# Designing an antibody against a Corynebacterium YCII-related domain-containing protein

Target sequence: MKHYVRIHYQVPELGGELLNIAELEEINSERCTMVRMIELDPEETITGVFVDGRVIGQANEPMPAVPHPDSYDAIEGITAVKLTRMEFEGLWGEAKVKFPEIG

Starting antibody Fv, numbered sequentially along each chain: VH: EVQLVQSGAEVKKPGESLKISCKGSGYTSRIRLIGWVRQMPGKGLEWMGLINPDSSKTEYSPSFQGQVTISADKSITTAYLQWSSLKASDTAMYYCARLAPFFFPRINSWGQGTLVTVSS VL: DIVMTQTPLSSPVTLGQPASISCRSSQSLVAPFGYTLLSWLQQRPGQPPRLLIYEVSDRYSGVPDRFSGSGAGTDFTLKISRVEAEDVGVYYCMQDVERPLTFGGGTKVEIK

In silico complex, binder last:
Amino acid sequence: MKHYVRIHYQVPELGGELLNIAELEEINSERCTMVRMIELDPEETITGVFVDGRVIGQANEPMPAVPHPDSYDAIEGITAVKLTRMEFEGLWGEAKVKFPEIG
Amino acid sequence: EVQLVQSGAEVKKPGESLKISCKGSGYTSRIRLIGWVRQMPGKGLEWMGLINPDSSKTEYSPSFQGQVTISADKSITTAYLQWSSLKASDTAMYYCARLAPFFFPRINSWGQGTLVTVSS
Amino acid sequence: DIVMTQTPLSSPVTLGQPASISCRSSQSLVAPFGYTLLSWLQQRPGQPPRLLIYEVSDRYSGVPDRFSGSGAGTDFTLKISRVEAEDVGVYYCMQDVERPLTFGGGTKVEIK
């Protein structure tokens, strides 16, 4: 089962923010694999992606297993909004224009 | 990848001031937390505190609160560690390190270290 | 603060033989949602620390598979299956469940 989420990371006492758009594949009820990730700057410009186990452009490499999105609202410093697959694929199309290496 | 380059080694006398630097490049996100770690001669690692260079907000380990000043200049992506009056016990290697957000491997980038020697 | 206790302090090993390093925390390193925030660092002579293992057992990029981590809760182990000359150095466990981040006292691995 796949999930598509917009994830906003913050460090409450210190500020700063990271924004990404994720395609997640369920491993179980607690964990997912980050299959594709689009990293955005604060102006929501695509800076890089993670795909096929590697980073293209400027993006952070995620852990092999991340929490299931049902838990994100309970994690301090995390705000998440569900996306449709169509919304994700629209941004992925934009990423492919910016980073032709994606293929 | 994040690259952290620290200022060079320092030889100082007790009572002198000092400011050492950690310049980052290749940041891939807007969370650019820089932490400082002390390693006294022949000893282990000690977490000193951290800063967000963009906001200049800091957090100190309790044992270092009031002992040092952590600051930053966001225009050049540089964090600083500063003493107003050095003591011989400040003799140590000082490392900076990047702290990554929870979904990512933490502390995966380290500066080369700055050796500070304080002797009469 | 979470206290991290490493044993042994020194581990002289014959080249090609295994090494095992223990780390014990003063409280559970299990974070919300089942993550255990325990890492292992390697510091070669004259070099800064580098990340070897995170999340108890996940090898960081470029780390050879002779390094393995295991454990749960408060008790963790780093193993080197066949020690090579380049593995000489000091190994630290580290927790980031809560701030301040804390490190074990270190274990020196050396060739005897």

All structures and binding outcomes here come from computation, not from measurement.

## 1. Light-chain Y54L

Light-chain Y54, a framework residue, rests against target M63 and P64. Is Y54L good or bad for binding?

Neither, by prediction, so the starting design remains the running best. Leucine keeps target M63 but loses P64, while light-chain E55 also reaches M63. A smaller hydrophobic side chain appears adequate here.

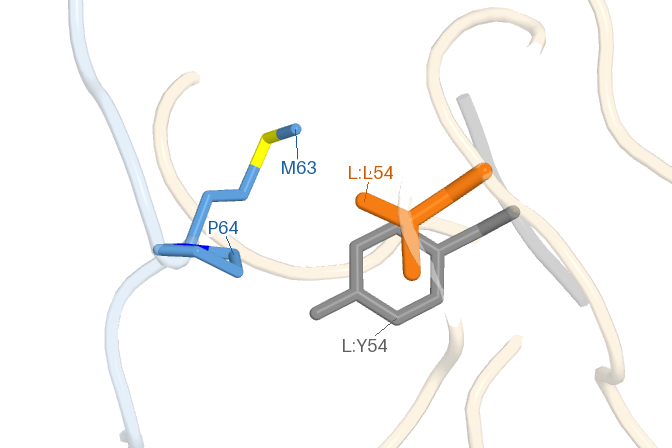
Light-chain Y54L beside target M63 and P64, with the old side chain gray, the new one orange and target residues blue. Dashes in these pictures mark polar contacts in a single prediction; some don't hold up in repeat predictions, and the text doesn't count them.

## 2. Heavy-chain F104K

In CDR-H3, heavy-chain F104 touches target Y9, L18, M37 and the loop from N60 to P62. Does F104K do anything to binding at all?

Yes, it weakens predicted binding, and F104 stays. Lysine still lies along the loop but loses target Y9, L18 and M37. A flexible, charged side chain is probably a poor substitute for a ring among these hydrophobic strand residues.

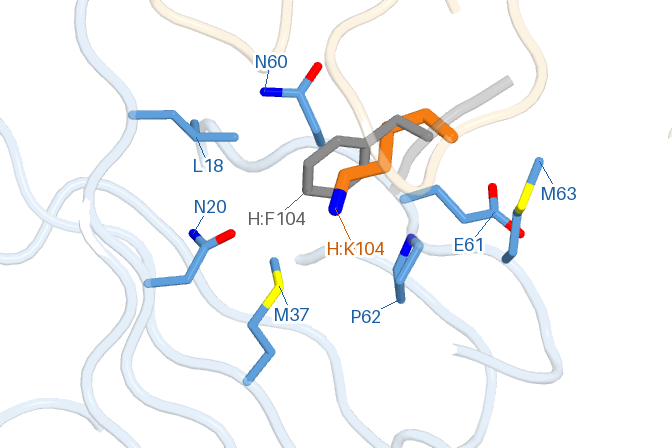
Heavy-chain F104K with target L18, M37 and N60 through M63.

## 3. Heavy-chain F103L

Heavy-chain F103 meets target Y9, V66, P67 and Y72, and forms a backbone-to-backbone hydrogen bond with target M63. What's the binding outcome of F103L?

No meaningful shift is predicted, and F103 is kept. Leucine touches target Y72 and I78 without that hydrogen bond. New contacts elsewhere, including a salt bridge from light-chain D58 to target R31, may offset the losses.

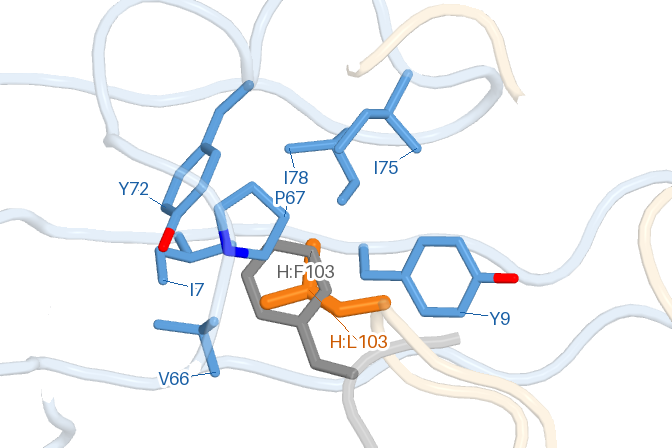
Heavy-chain F103L among target Y9, V66, P67, Y72 and I78.

## 4. Heavy-chain K57Y

Heavy-chain K57, in CDR-H2, lies against target L14. Does K57Y help or hurt binding?

It hurts predicted binding badly and is dropped. The mutant cannot be placed reliably on the target, so its contacts offer no explanation. Perhaps a rigid ring cannot fit where the slender lysine does.

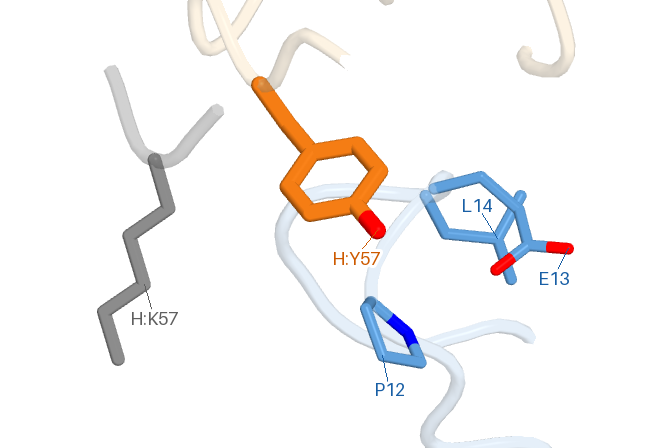
Heavy-chain K57Y near target P12, E13 and L14.

## 5. Heavy-chain N52D

Heavy-chain N52 touches target L14 and hydrogen-bonds to the backbone of L14 and G15. Does N52D affect binding?

Yes, modelled binding weakens, so N52 stays. The mutant's position on the target is uncertain, leaving only a chemical guess: aspartate has much the same shape as asparagine, but cannot donate a hydrogen bond to a backbone carbonyl.

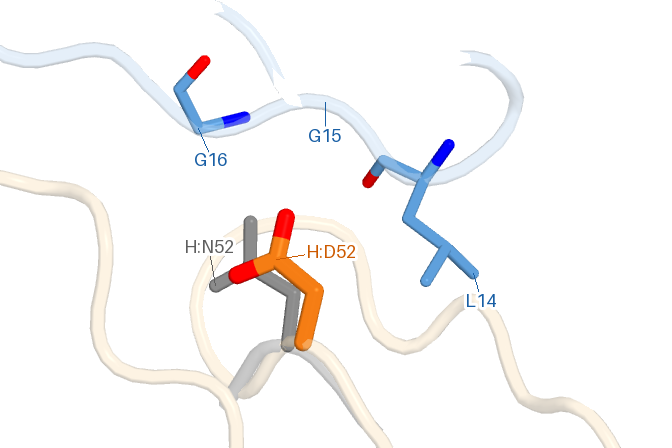
Heavy-chain N52D beside target L14, G15 and G16.

## 6. Heavy-chain T28P

In CDR-H1, heavy-chain T28 sits against target Q58 and A59. What happens to binding with T28P?

The prediction hardly moves, and the change is not kept. Proline holds the same contacts and adds target N60, while light-chain R99 loses its salt bridge to target E13. The threonine hydroxyl seems dispensable.

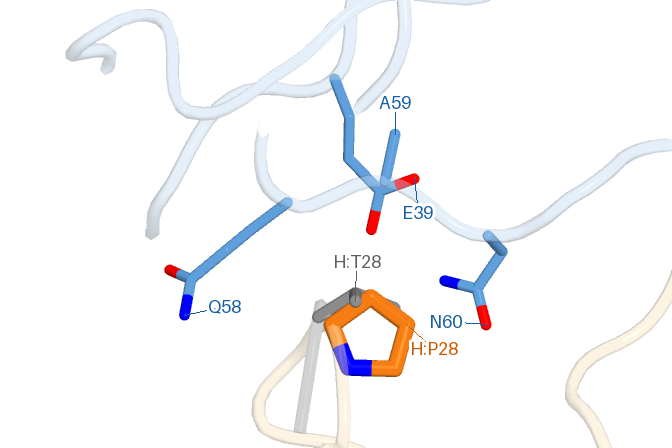
Heavy-chain T28P with target Q58, A59 and N60.

## 7. Heavy-chain P101F

Heavy-chain P101, in CDR-H3, only grazes target L18. Is P101F good or bad for binding?

Good, by a large predicted margin, and this mutant becomes the running best. Phenylalanine settles against target Y9 and V11, while heavy-chain I31 gives up its contact with Y9. The ring probably covers hydrophobic surface beyond proline's reach, and removing proline may also let the loop rearrange.

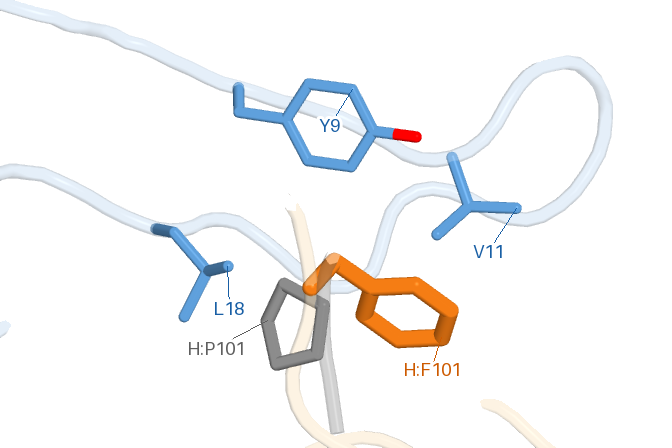
Heavy-chain P101F beside target Y9, V11 and L18.

## 8. Heavy-chain F103W

With P101F in place, heavy-chain F103 sits among target I7, N20, A22, M34, V66 and Y72, its backbone still bonded to that of M63. Does F103W make any difference to binding?

Not really: it is predicted to be neutral, and F103 stays. Tryptophan retains those contacts, reaches target V5 and M37, and hydrogen-bonds to target Y72. The site apparently has room, but the contacts do not explain why filling it brings no gain.

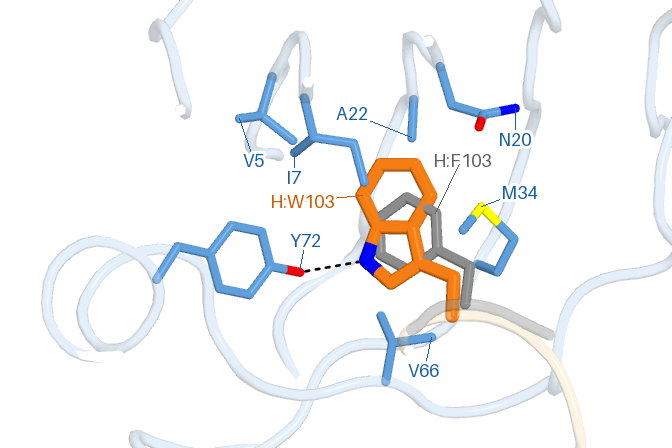
Heavy-chain F103W among target V5, I7, N20, A22, M34, V66 and Y72.

## 9. Heavy-chain F102S

Heavy-chain F102 nestles against target Y72, I75 and I78. What's the binding outcome of F102S?

A predicted reduction, so F102 remains. Serine merely brushes target Y9, E61 and P62. The antibody shifts, and heavy-chain F103 loses its backbone bond to target M63. A small polar residue likely leaves the hydrophobic patch uncovered and the loop less well anchored.

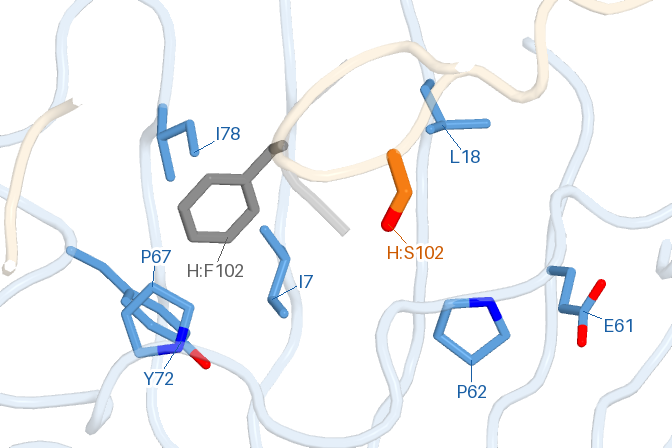
Heavy-chain F102S with target E61, P62, Y72 and I78.

## 10. Heavy-chain N108D

Heavy-chain N108, late in CDR-H3, makes only glancing contact with target N60. Is N108D good or bad for binding?

Very bad in the prediction, and it is discarded. Aspartate finds no stable target partner and the antibody moves, separating heavy-chain F102 from target I78 and breaking the backbone bond between heavy-chain F103 and target M63. The new charge may disturb the base of the loop, though so faint an original contact hardly explains the size of the loss.

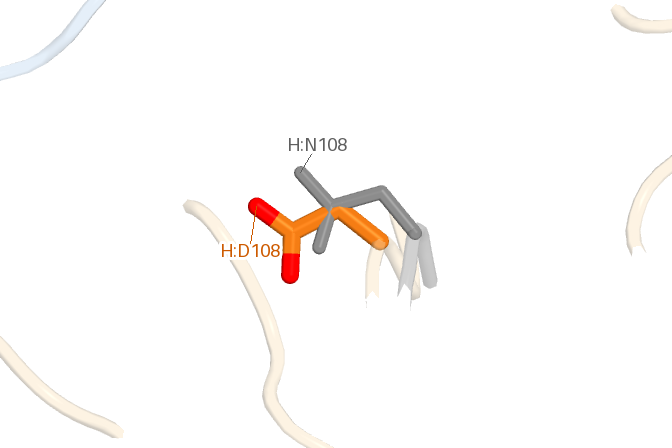
Heavy-chain N108D, with the previous antibody superimposed on the new pose and no target residue near enough to draw.

## 11. Heavy-chain F101T

Heavy-chain F101 covers target Y9 and V11. Does F101T do anything to binding?

Yes, computed binding weakens, and F101 is retained. Threonine touches target Y9 and L18 but misses V11. Since proline also trails phenylalanine here, a large hydrophobic group spanning Y9 and V11 seems to be what counts.

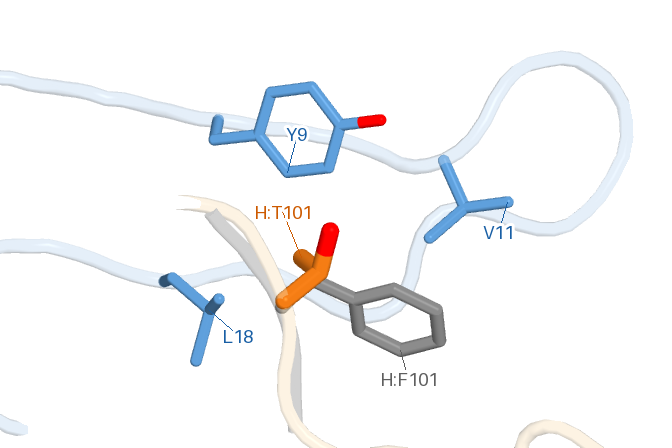
Heavy-chain F101T near target Y9, V11 and L18.

## 12. Light-chain Y35F

In CDR-L1, light-chain Y35 leans on target M63, V66 and P67. What does Y35F mean for binding?

A predicted improvement, and it joins heavy-chain P101F in the running best. The ring now contacts target R31, A65, V66 and P67. Light-chain E55 gains a salt bridge to target R31, and light-chain S61 a hydrogen bond to target E61. Removing the hydroxyl plausibly lets the ring sit more comfortably on a largely nonpolar strand.

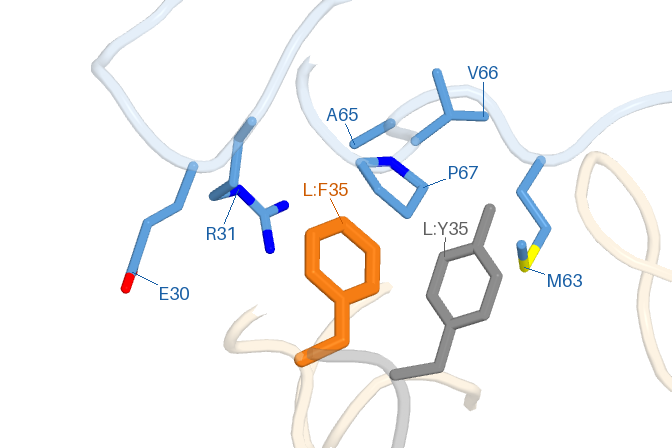
Light-chain Y35F with target R31, M63, A65, V66 and P67.

## 13. Heavy-chain I31N

Heavy-chain I31, in CDR-H1, has no consistent target contact in the running best. Does I31N help or hurt binding?

It is predicted to hurt, so I31 stays. Asparagine reaches target L18, and CDR-H2 gains hydrogen bonds to the target backbone. However, heavy-chain L33 loses target V11, and heavy-chain F102 loses target I7 and Y72. Isoleucine may matter indirectly, by supporting the surrounding loops.

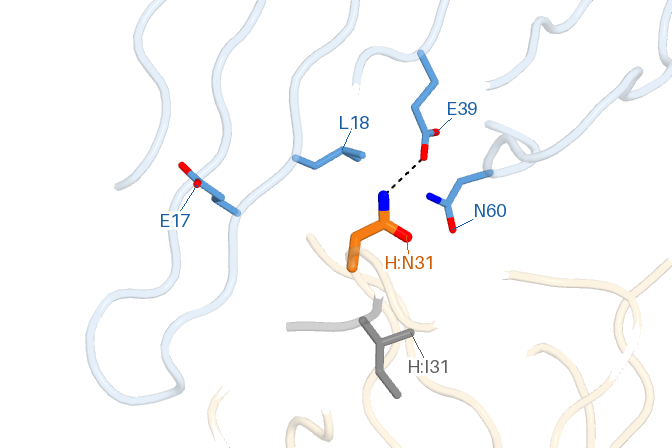
Heavy-chain I31N near target E17, L18, E39 and N60.

## 14. Heavy-chain Y27F

Heavy-chain Y27, also in CDR-H1, hydrogen-bonds to target E39 and touches Q58. Does Y27F alter binding at all?

Not appreciably in the prediction, and Y27 is kept. Phenylalanine makes no lasting target contact, but heavy-chain T28 takes over both interactions and hydrogen-bonds to target N60. That handover probably cushions the loss.

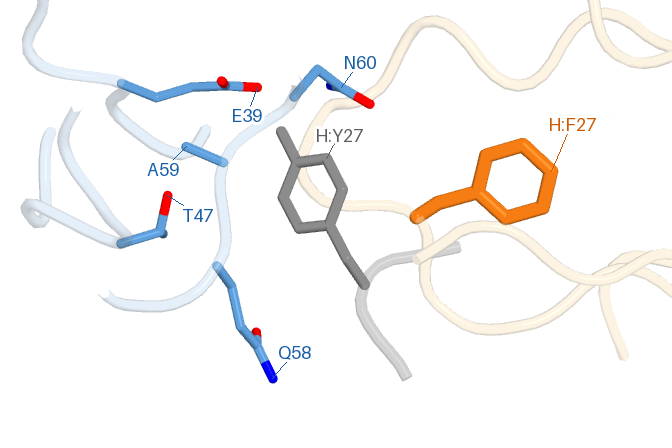
Heavy-chain Y27F with target E39, Q58, A59 and N60.

## 15. Light-chain F35I

Light-chain F35 spans target R31, A65, V66 and P67. What's the binding outcome of F35I?

A reduction in modelled binding, so F35 stays. Isoleucine holds on to target R31 alone. Hydrophobicity seems insufficient: both tyrosine and phenylalanine reach target V66 and P67, which the shorter, branched side chain misses.

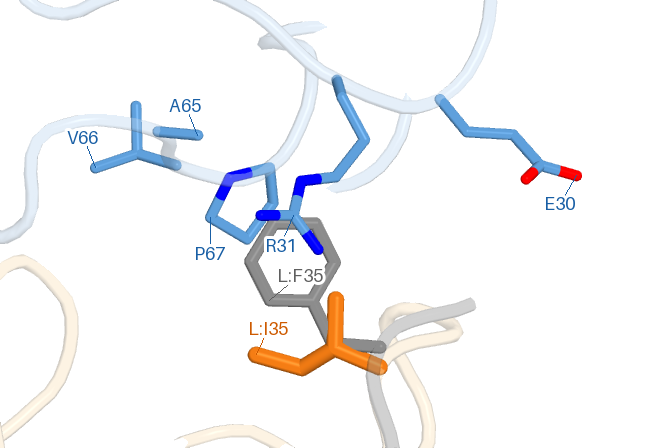
Light-chain F35I beside target R31, A65, V66 and P67.

## 16. Heavy-chain F102I

Heavy-chain F102 now contacts target I7 as well as Y72, I75 and I78. Is F102I good or bad for binding?

Bad, as computed, and the change is dropped. Isoleucine keeps only target I78, and neighboring heavy-chain F103 loses target I7, N20 and A22. Taken with the serine mutant, this suggests that a broad ring both covers the patch and positions the loop.

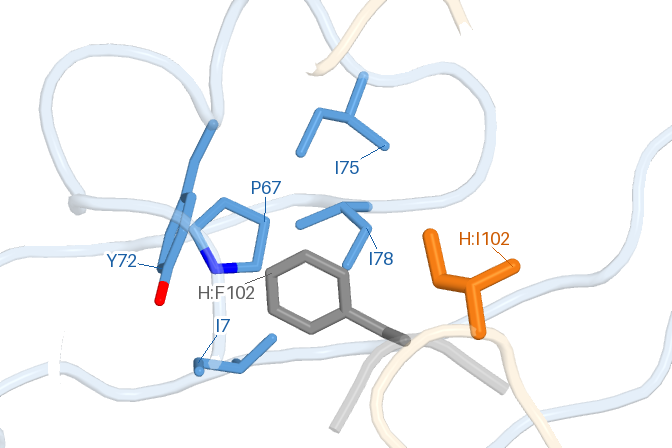
Heavy-chain F102I among target I7, Y72, I75 and I78.

## 17. Heavy-chain L33V

Heavy-chain L33, in CDR-H1, presses against target V11 and L14. Does L33V do anything to binding?

Yes, it sharply weakens predicted binding, and L33 stays. Valine has no steady hold on the target, and light-chain Y54 and Y60 lose hydrogen bonds to the target backbone. The side chain is probably too short to reach this target loop, with effects that spread across the interface.

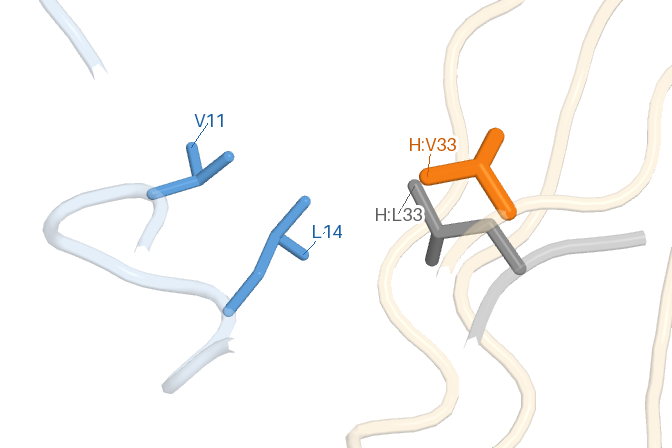
Heavy-chain L33V beside target V11 and L14.

## What this target wants from a binder

The best design carries heavy-chain P101F and light-chain Y35F. It is predicted to bind far better than the start, with a confidently modelled interface.

Final sequence: VH: EVQLVQSGAEVKKPGESLKISCKGSGYTSRIRLIGWVRQMPGKGLEWMGLINPDSSKTEYSPSFQGQVTISADKSITTAYLQWSSLKASDTAMYYCARLAFFFFPRINSWGQGTLVTVSS VL: DIVMTQTPLSSPVTLGQPASISCRSSQSLVAPFGFTLLSWLQQRPGQPPRLLIYEVSDRYSGVPDRFSGSGAGTDFTLKISRVEAEDVGVYYCMQDVERPLTFGGGTKVEIK

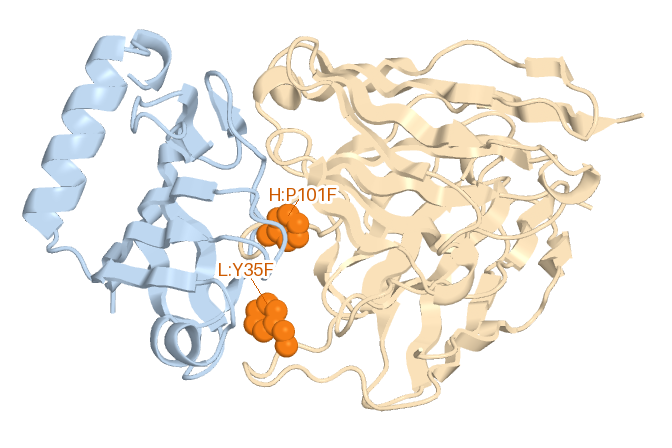
The final complex, with the target pale blue, the antibody pale orange, and heavy-chain P101F and light-chain Y35F as orange spheres.

The predictions favor a run of large hydrophobic side chains in CDR-H3. Heavy-chain F101 covers target Y9 and V11, heavy-chain F102 meets target I7, Y72, I75 and I78, and heavy-chain F104 lies between target L18, M37 and the N60 loop. Each does better than the nonaromatic alternatives tried. Heavy-chain position 103 is more forgiving, accepting leucine in the starting design and tryptophan after P101F.

Beside that core, the predictions favor phenylalanine over tyrosine or isoleucine at light-chain position 35, facing target A65 to P67. The target loop around L14 is best served by keeping leucine's reach at heavy-chain 33, an amide at heavy-chain 52 and lysine at heavy-chain 57. Polar contacts complete the modelled interface: heavy-chain R98 and N108 hydrogen-bond to target N60, and light-chain E55 and D58 pair with target R31.

The predictions argue against shrinking heavy-chain L33, F101 or F102, placing aspartate at heavy-chain 52 or 108, or introducing heavy-chain F104K or K57Y. They also favor keeping heavy-chain I31, a reminder that a residue with little direct contact is not necessarily free to change.